Student: The target is a DUF1330 domain-containing protein from Actinomycetes, or possibly one domain of it: MTVQTVQLCVLLWARPGAAEALVAYEDKVLALLGEHGGRLVQRARADGADGRPDEIQLIEFASQEGYEGYMADPRRTALAGERDAAIARTDLYPVELAK

The binder is an antibody Fv, and its starting sequences are: VH: QVQLVQSGAEVKKPGASVKVSCKAFGYTFIANQMHWVRQAPGQGLEWVGWIDPFTGETRYAQKFQGRVTMTRDTSISTAYMELSRLRSDDTAVYYCARGDFALRLALDSWGQGTMVTVSS VL: DIQMTQSPSSVSASVGDRVTIACQASQYINNRLNWYQQRPGKAPQLLIYKASNLYSGVPSRFSGSGSGTDFTLTINSLQPEDFATYYCQQVYSIPSTFGGGTKLEIK

A model of the two together, with the target as the first chain:
């Protein structure tokens, strides 16, 4: 079996009035990706209109281990309070990124 | 190394509720979905739903909507499934199973199963 | 809901035989199909994911093929430990659904 990459789509909805706080939180945690073999493929800002997310991210990790390490990183988990204050909803699911 | 350990067998009367636990070992609990699948005696597999332990988001099969609740406690890496208003055709072995993102949520690790018997 | 039809419901074969199990989806599911083995009294175990990818530690005599609606699990050179029930599962849409199972009996 070959090493399986993890390719994810992340959809984020800010709490009312917290769009700037969402960006600030995401800036911090996305900076940790590289240490875990992850990279931000694309980050899109949206306006949240009609139930759409405020931010869309496409992320790739070289391995499941890297992805799990990122999710368990104490620097990321220590920011849980900031996350809860800024983000109302997260959808997270695997994708296949077209080349 | 990955292991899912479920709570013990339950015997319930019709109309009661049951709550099954599933404790995870050997992986990052919040990084993977937890699925629940049941199997009535002598029957096939039936998907009940999943919970994302990171977000708390759940999805249930329509036939269980309104009767099932999936929760988790991330501090002890444990997922729960509660089924209410039990009836005899809820008698089954209930499995938890990990949905791994690298495997496109294929169920790569399963608990040992919890027999729930509903009888008068 | 997407219905998954497995055939045959049971099959008897000898050690060394080639066995083929079919799974048909009622709608297009791309390659979002998994195969599981369940031995009596045990939890299911993953064999194949994404229709054709062999899970780590699964013997190479197992293989999967197909896409769209028609899928096949093949066991080459059947071994005594392959006595089990086999299930396909679609993960294309909610609710995820399983086939009815195929019980493999070794002659």
């Amino acid at each position: 079996m070959t090493v399986q990459t993890v390719q994810l789509c992340v959809l984020l909805w800010a709490r009312p009035g917290a769009a700037e706080a969402l960006v600030a939180y995401e800036d911090k945690v996305l900076a940790l990706l590289g240490e875990h073999g992850g990279r931000l493929v694309q980050r899109a800002r949206a306006d949240g209109a009609d139930g759409r997310p405020d931010e869309i991210q496409l992320i790739e990790f070289a391995s499941q281990e890297g992805y799990e390490g990122y999710m368990a990183d104490p620097r990321r988990t220590a920011l849980a309070g900031e996350r809860d204050a800024a983000i109302a909803r997260t959808d997270l699911y695997p994708v296949e990124l077209a080349k | 190394q990955v292991q899912l350990v479920q709570s013990g067998a339950e015997v319930k009367k019709p109309g009661a509720s049951v709550k099954v636990s599933c404790k995870a070992f050997g992986y990052t609990f919040i990084a993977n979905q937890m699925h629940w699948v049941r199997q009535a005696p002598g029957q096939g597999l039936e998907w009940v739903g999943w919970i994302d332990p990171f977000t708390g988001e759940t999805r249930y099969a329509q036939k269980f909507q309104g009767r099932v609740t999936m929760t988790r406690d991330t501090s002890i890496s444990t997922a729960y499934m509660e089924l209410s208003r039990l009836r005899s055709d809820d008698t089954a072995v209930y499995y938890c199973a990990r949905g791994d993102f690298a495997l496109r949520l294929a169920l790569d690790s399963w608990g040992q199963g919890t027999m729930v018997t509903v009888s008068s | 809901d997407i219905q998954m039809t497995q055939s045959p419901s049971s099959v008897s074969a000898s050690v060394g035989d080639r066995v083929t199990i079919a799974c048909q989806a009622s709608q297009y599911i791309n390659n979002r199909l998994n195969w599981y083995q369940q031995r009596p009294g045990k939890a299911p175990q993953l064999l194949i994911y994404k229709a054709s990818n062999l899970y780590s530690g699964v013997p190479s005599r197992f293989s999967g093929s197909g896409s769209g609606t028609d899928f096949t699990l093949t066991i080459n050179s059947l071994q005594p430990e392959d006595f089990a029930t086999y299930y396909c599962q679609q993960v294309y849409s909610i609710p995820s659904t399983f086939g009815g199972g195929t019980k493999l009996e070794i002659k």

What site does it face?

Tutor: A patch of helices and neighbouring strands, with both nonpolar and charged side chains. The structures and outcomes here are all computed predictions, untested by experiment. Numbering is sequential along each chain; binder residues carry VH or VL, and the others belong to the target.

Student: The first candidate is VL R32S, in CDR-L1. How does it fare?

Tutor: It is predicted to be tolerated, with binding about unchanged. Neither arginine nor serine keeps a stable contact with the target here. The salt bridge from VL K50 to target E96 disappears, with no evident net cost. The starting design remains the running best.

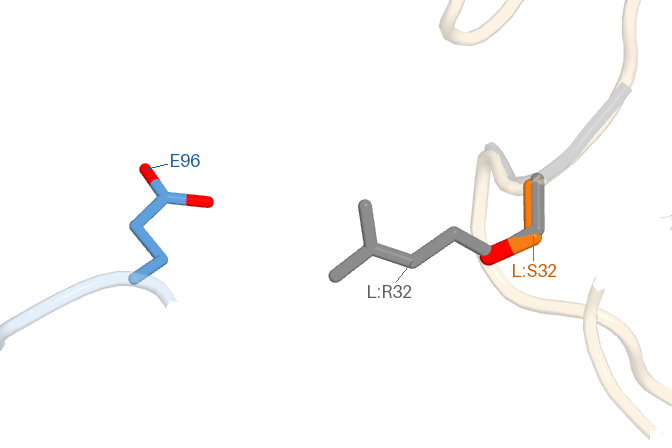
VL R32S is shown with the old side chain in gray, the new one in orange and target E96 in blue. Only one of the repeated predictions is pictured each time, with dashes for its possible hydrogen bonds; only those that persist from model to model count as bonds in the text.

Student: What about VH A31N, in CDR-H1?

Tutor: Computed binding goes down sharply. Alanine nestles against target Y67, E68 and M71, and its backbone hydrogen-bonds to Y67. With asparagine, the binder cannot be placed reliably. A larger, polar group probably fits poorly so close to the helix.

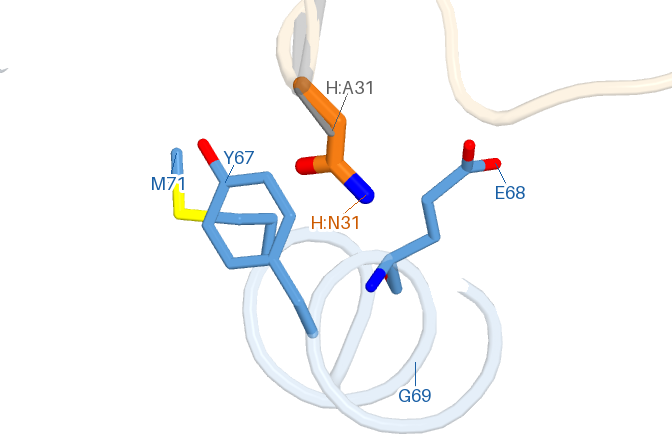
VH A31N is overlaid on the earlier design's pose, beside target Y67, E68, G69 and M71.

Student: And the next position along, VH N32D?

Tutor: That is predicted to be very damaging. Asparagine hydrogen-bonds to target Q64 and E68, whereas the aspartate candidate has no dependable bound arrangement. Aspartate has a similar shape, but it lacks the amide's hydrogen-bond donor and would put a negative charge beside E68, which likely repels it.

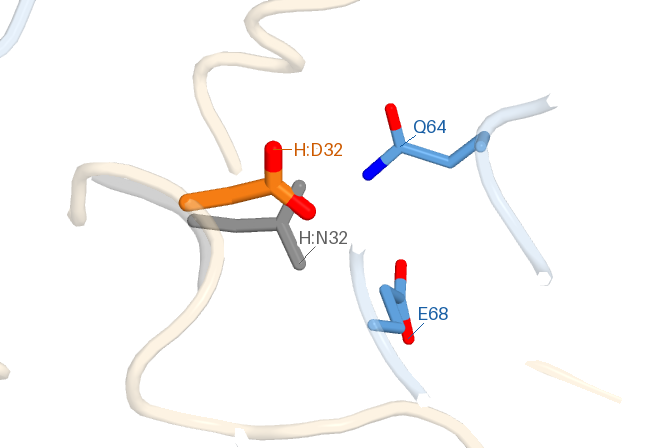
VH N32D is superimposed on the earlier design's pose, with target Q64 and E68.

Student: What does VH D52Q do in CDR-H2?

Tutor: It is predicted to impair binding severely. Aspartate only grazes target L92, yet with glutamine the binder's placement becomes uncertain. So slight a contact does not explain the loss, though aspartate may help shape its own loop.

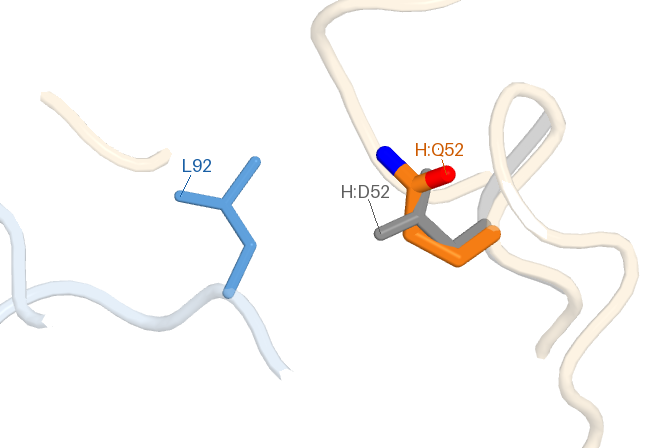
VH D52Q is laid over the earlier design's pose, near target L92.

Student: Back in CDR-H1, how does VH T28S compare?

Tutor: This candidate is predicted to bind more weakly. Threonine rests against target E68 and A72 and hydrogen-bonds to E68 through both backbone and side chain. Serine keeps the hydroxyl and drops a methyl group, so it may cover the helix less well, but its modelled position is too uncertain to confirm that.

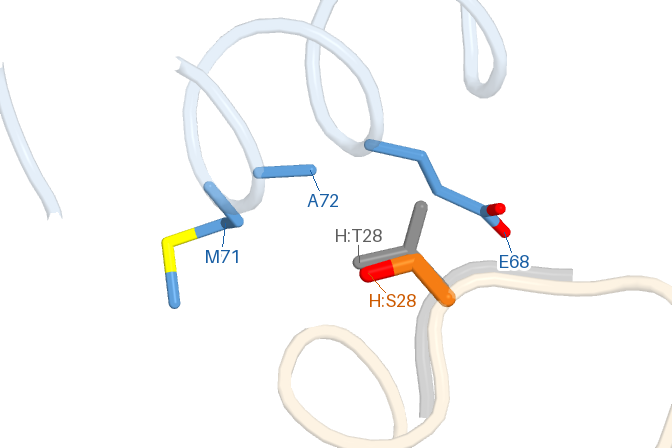
VH T28S is shown with target E68, M71 and A72.

Student: What happens with VH R104H, in CDR-H3?

Tutor: Computed binding goes down. Arginine lies against target E96 and forms a salt bridge with it. With histidine, the binder sits differently and this residue meets target A85 instead. Histidine is shorter and mostly uncharged, so it plausibly gives up the bridge without offering enough in return.

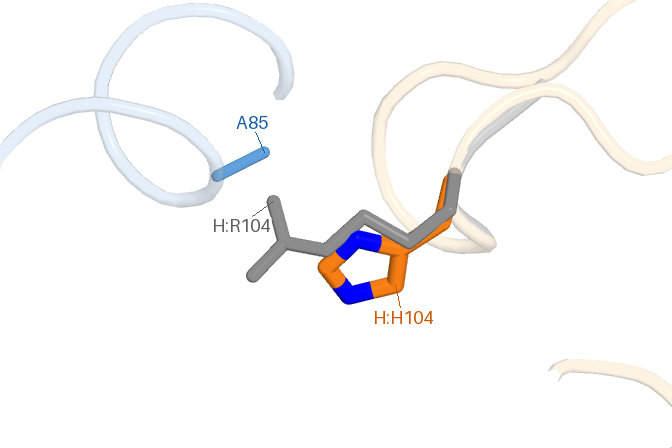
VH R104H is shown near target A85, with the old binder laid onto the new pose.

Student: And VH R104F, at the same position?

Tutor: That replacement is predicted to improve binding. The salt bridge goes, but phenylalanine spreads across target P94, V95 and E96, where arginine engages only E96. A broad nonpolar ring seems to suit this stretch better than either a charged chain or histidine's smaller, more polar ring. VH R104F is carried forward in the running best.

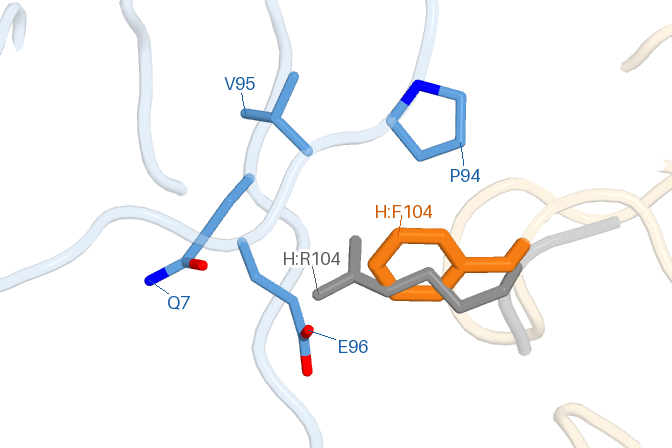
VH R104F is shown with target Q7, P94, V95 and E96.

Student: On that background, what does VH A31I do?

Tutor: It is predicted to bind far more weakly. Isoleucine retains alanine's contacts with target Y67, E68 and M71, including the backbone hydrogen bond, but its neighbours change. VH T28 loses touch with target A72 and trades a hydrogen bond to the E68 backbone for one to its side chain, while VH N32 loses its bond to target Q64. The extra bulk probably nudges the loop out of position.

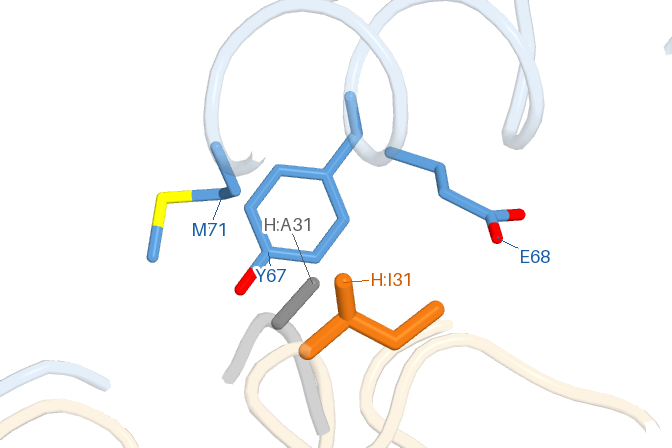
VH A31I appears beside target Y67, E68 and M71.

Student: How about VH A102R, in CDR-H3?

Tutor: It is predicted to impair binding. Both residues touch target Q4 and Q64, but alanine's backbone hydrogen bond to Q64 is missing with arginine. Accommodating the long side chain may shift the backbone, and the new charge finds no salt-bridge partner.

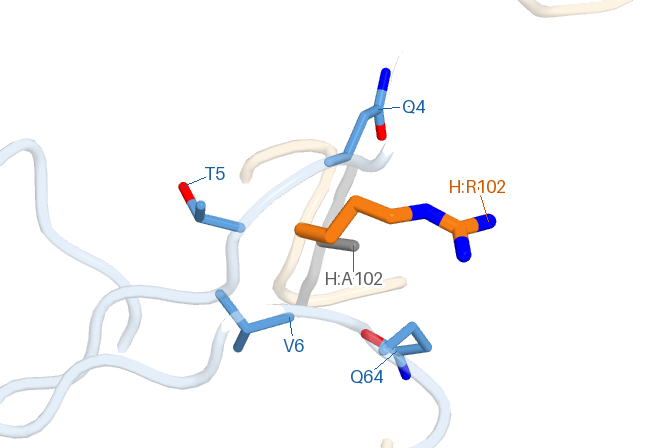
VH A102R is shown with target Q4, T5, V6 and Q64.

Student: What is the prediction for VH F54W, in CDR-H2?

Tutor: Computed binding stays about level. Phenylalanine lies against target M71, R76 and R83, and tryptophan also reaches T90 and L92. Meanwhile, VH T28 loses its contact with target A72 and swaps a hydrogen bond from the E68 backbone to its side chain. The gains and losses may cancel, and the replacement is not kept.

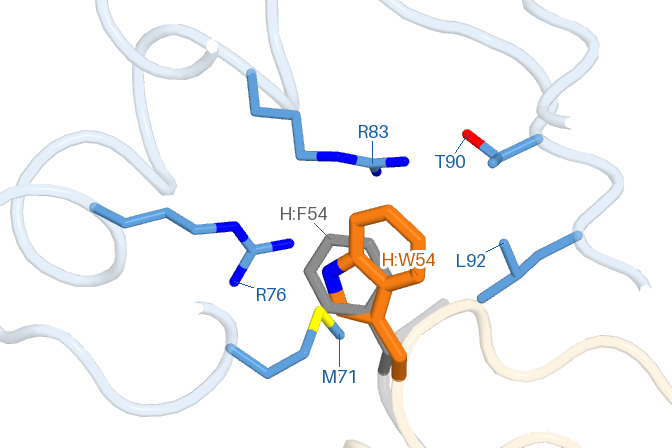
VH F54W is shown among target M71, R76, R83, T90 and L92.

Student: And VH A31V?

Tutor: Valine is predicted to be highly damaging. Alanine's close fit against target Y67, E68 and M71 gives way to a complex with no trustworthy geometry. Asparagine, isoleucine and valine differ in polarity but are all bigger than alanine, which points to limited room.

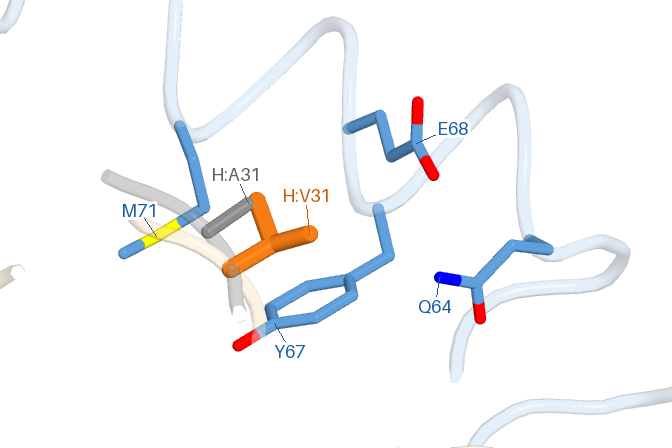
VH A31V is drawn with target Q64, Y67, E68 and M71.

Student: Where does VH T28E come out?

Tutor: It is predicted to be tolerated, with no clear change, so the running best keeps threonine. Glutamate loses the hydrogen bond to the backbone of target E68, but still bonds to E68 through its own backbone and lies against E68 and A72. Those shared contacts may matter more than the hydroxyl, which would fit serine faring worse despite having one.

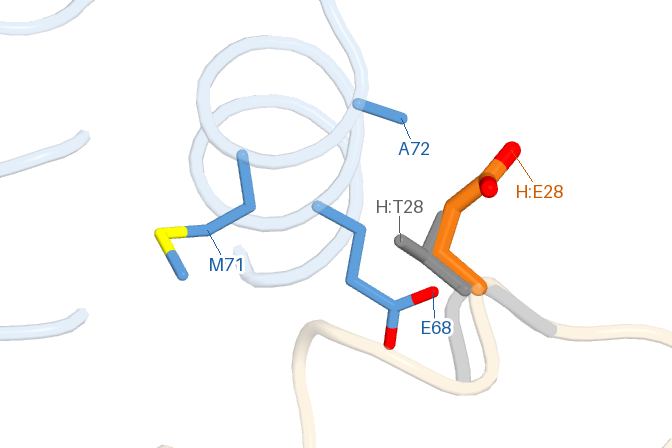
VH T28E appears with target E68, M71 and A72.

Student: What does VL K50D do, in CDR-L2?

Tutor: Computed binding drops steeply. Lysine forms a salt bridge with target E96, and with aspartate no convincing placement emerges. Reversing the charge probably turns attraction into repulsion. Since the VL R32S candidate loses the same bridge at little cost, its absence alone seems insufficient to explain this.

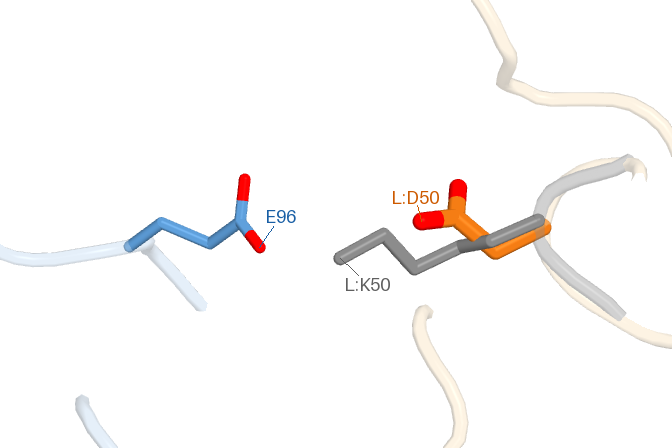
VL K50D is overlaid on the earlier design's pose, beside target E96.

Student: How does VH F104G compare with the running best?

Tutor: It is predicted to bind much more weakly. Glycine removes the ring that covers target P94, V95 and E96, and the binding geometry becomes uncertain. Lost packing is a likely cause, perhaps compounded by a more flexible CDR-H3.

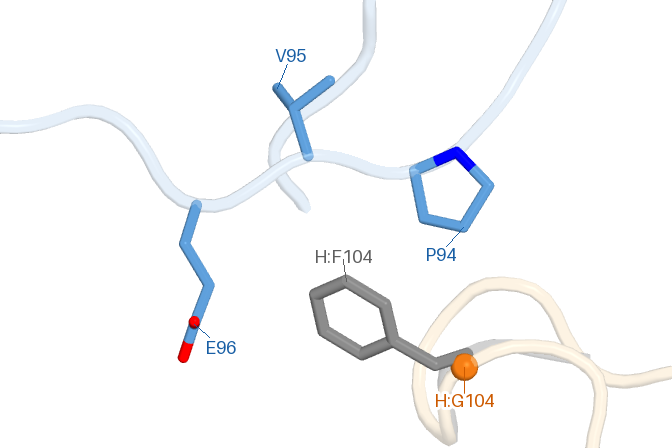
VH F104G is superimposed on the earlier design's pose, with target P94, V95 and E96.

Student: What about VH D100N, in the same loop?

Tutor: This one is predicted to be advantageous. Both residues hydrogen-bond to target Q64, though asparagine no longer sits as snugly against it. Hydrogen bonds also disappear from VH T28 to the target E68 backbone, and from VH N32 and the VH A102 backbone to Q64, so the contacts do not explain the gain. Relief of repulsion is one possibility, since the aspartate lies near target E68 in the starting design. VH D100N joins VH R104F in the running best.

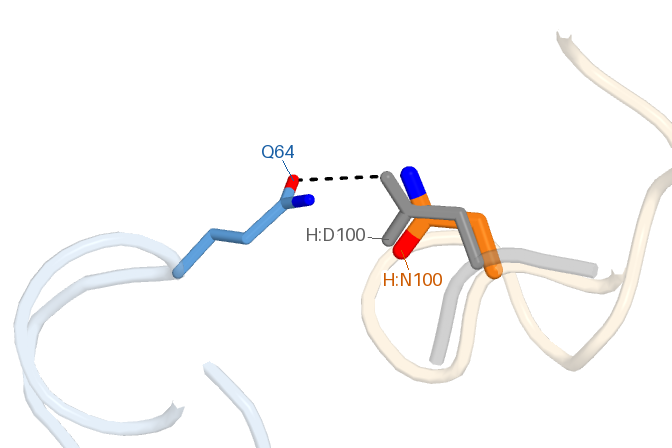
VH D100N is shown next to target Q64.

Student: What happens with VH F54D?

Tutor: The candidate is predicted to bind more tightly. Phenylalanine simply leans on target M71, R76 and R83. Aspartate keeps the M71 contact, forms salt bridges with R76 and R83, and hydrogen-bonds to R83 through its backbone. Matching the arginines' charge appears to be worth more than covering them with a ring, even tryptophan's. The running best takes on this replacement too.

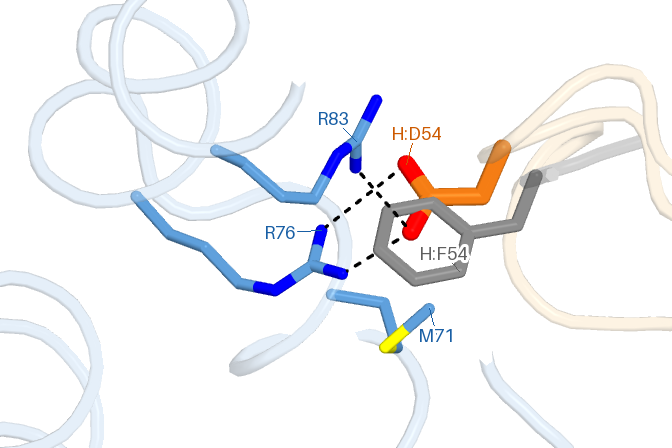
VH F54D is shown with target M71, R76 and R83.

Student: And VH D54I from there?

Tutor: It is predicted to impair binding greatly, so aspartate stays. Isoleucine only skims target M71, R76 and R83, and the salt bridges and backbone hydrogen bond are gone. It apparently supplies neither aspartate's charge pairing nor the broad surface of an aromatic ring.

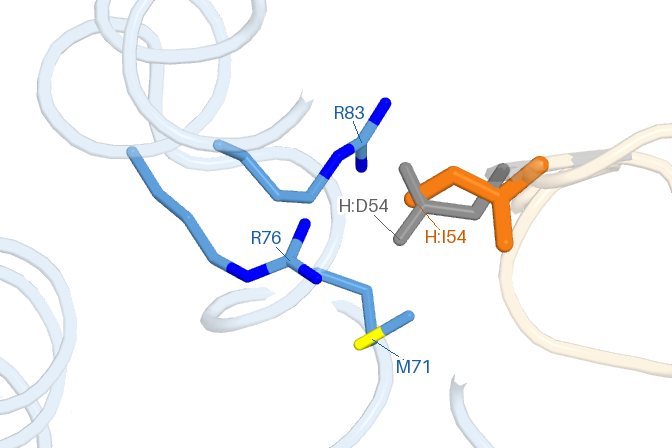
VH D54I is drawn beside target M71, R76 and R83.

Student: Which candidate ranks highest overall?

Tutor: The one with VH F54D/D100N/R104F, which is predicted to bind far more tightly than the start. Its sequences are: VH: QVQLVQSGAEVKKPGASVKVSCKAFGYTFIANQMHWVRQAPGQGLEWVGWIDPDTGETRYAQKFQGRVTMTRDTSISTAYMELSRLRSDDTAVYYCARGNFALFLALDSWGQGTMVTVSS VL: DIQMTQSPSSVSASVGDRVTIACQASQYINNRLNWYQQRPGKAPQLLIYKASNLYSGVPSRFSGSGSGTDFTLTINSLQPEDFATYYCQQVYSIPSTFGGGTKLEIK

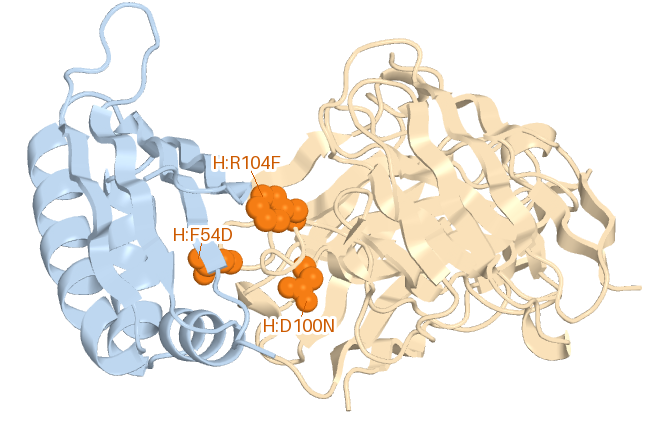
The whole final complex is shown with the target in pale blue, the binder in pale orange and the side chains that differ from the start as orange spheres.

Student: So what does this target want from a binder?

Tutor: In this confidently modelled interface, VH makes most of the contacts. The predictions favor nonpolar packing from CDR-H3: VH F104 covers target P94, V95 and E96, while VH F101 meets L8, Y67, L92 and P94, and VH L105 touches P94. They also favor complementary charges, with VH D54 facing target R76 and R83 and VL K50 facing E96. VH R59 and VH R98 add salt bridges to target D91 and E68 respectively, though no candidate tests them, VH F101 or VH L105.

Along the helix bearing target Q64 and E68, the predictions favor a small alanine at VH 31 and neutral asparagines at VH 32 and VH 100, with either threonine or glutamate over serine at VH 28. They also favor keeping VH D52 and VH A102. They weigh against extra bulk at VH 31, negative charge at VH 32 or VL 50, isoleucine at VH 54, and histidine or glycine at VH 104.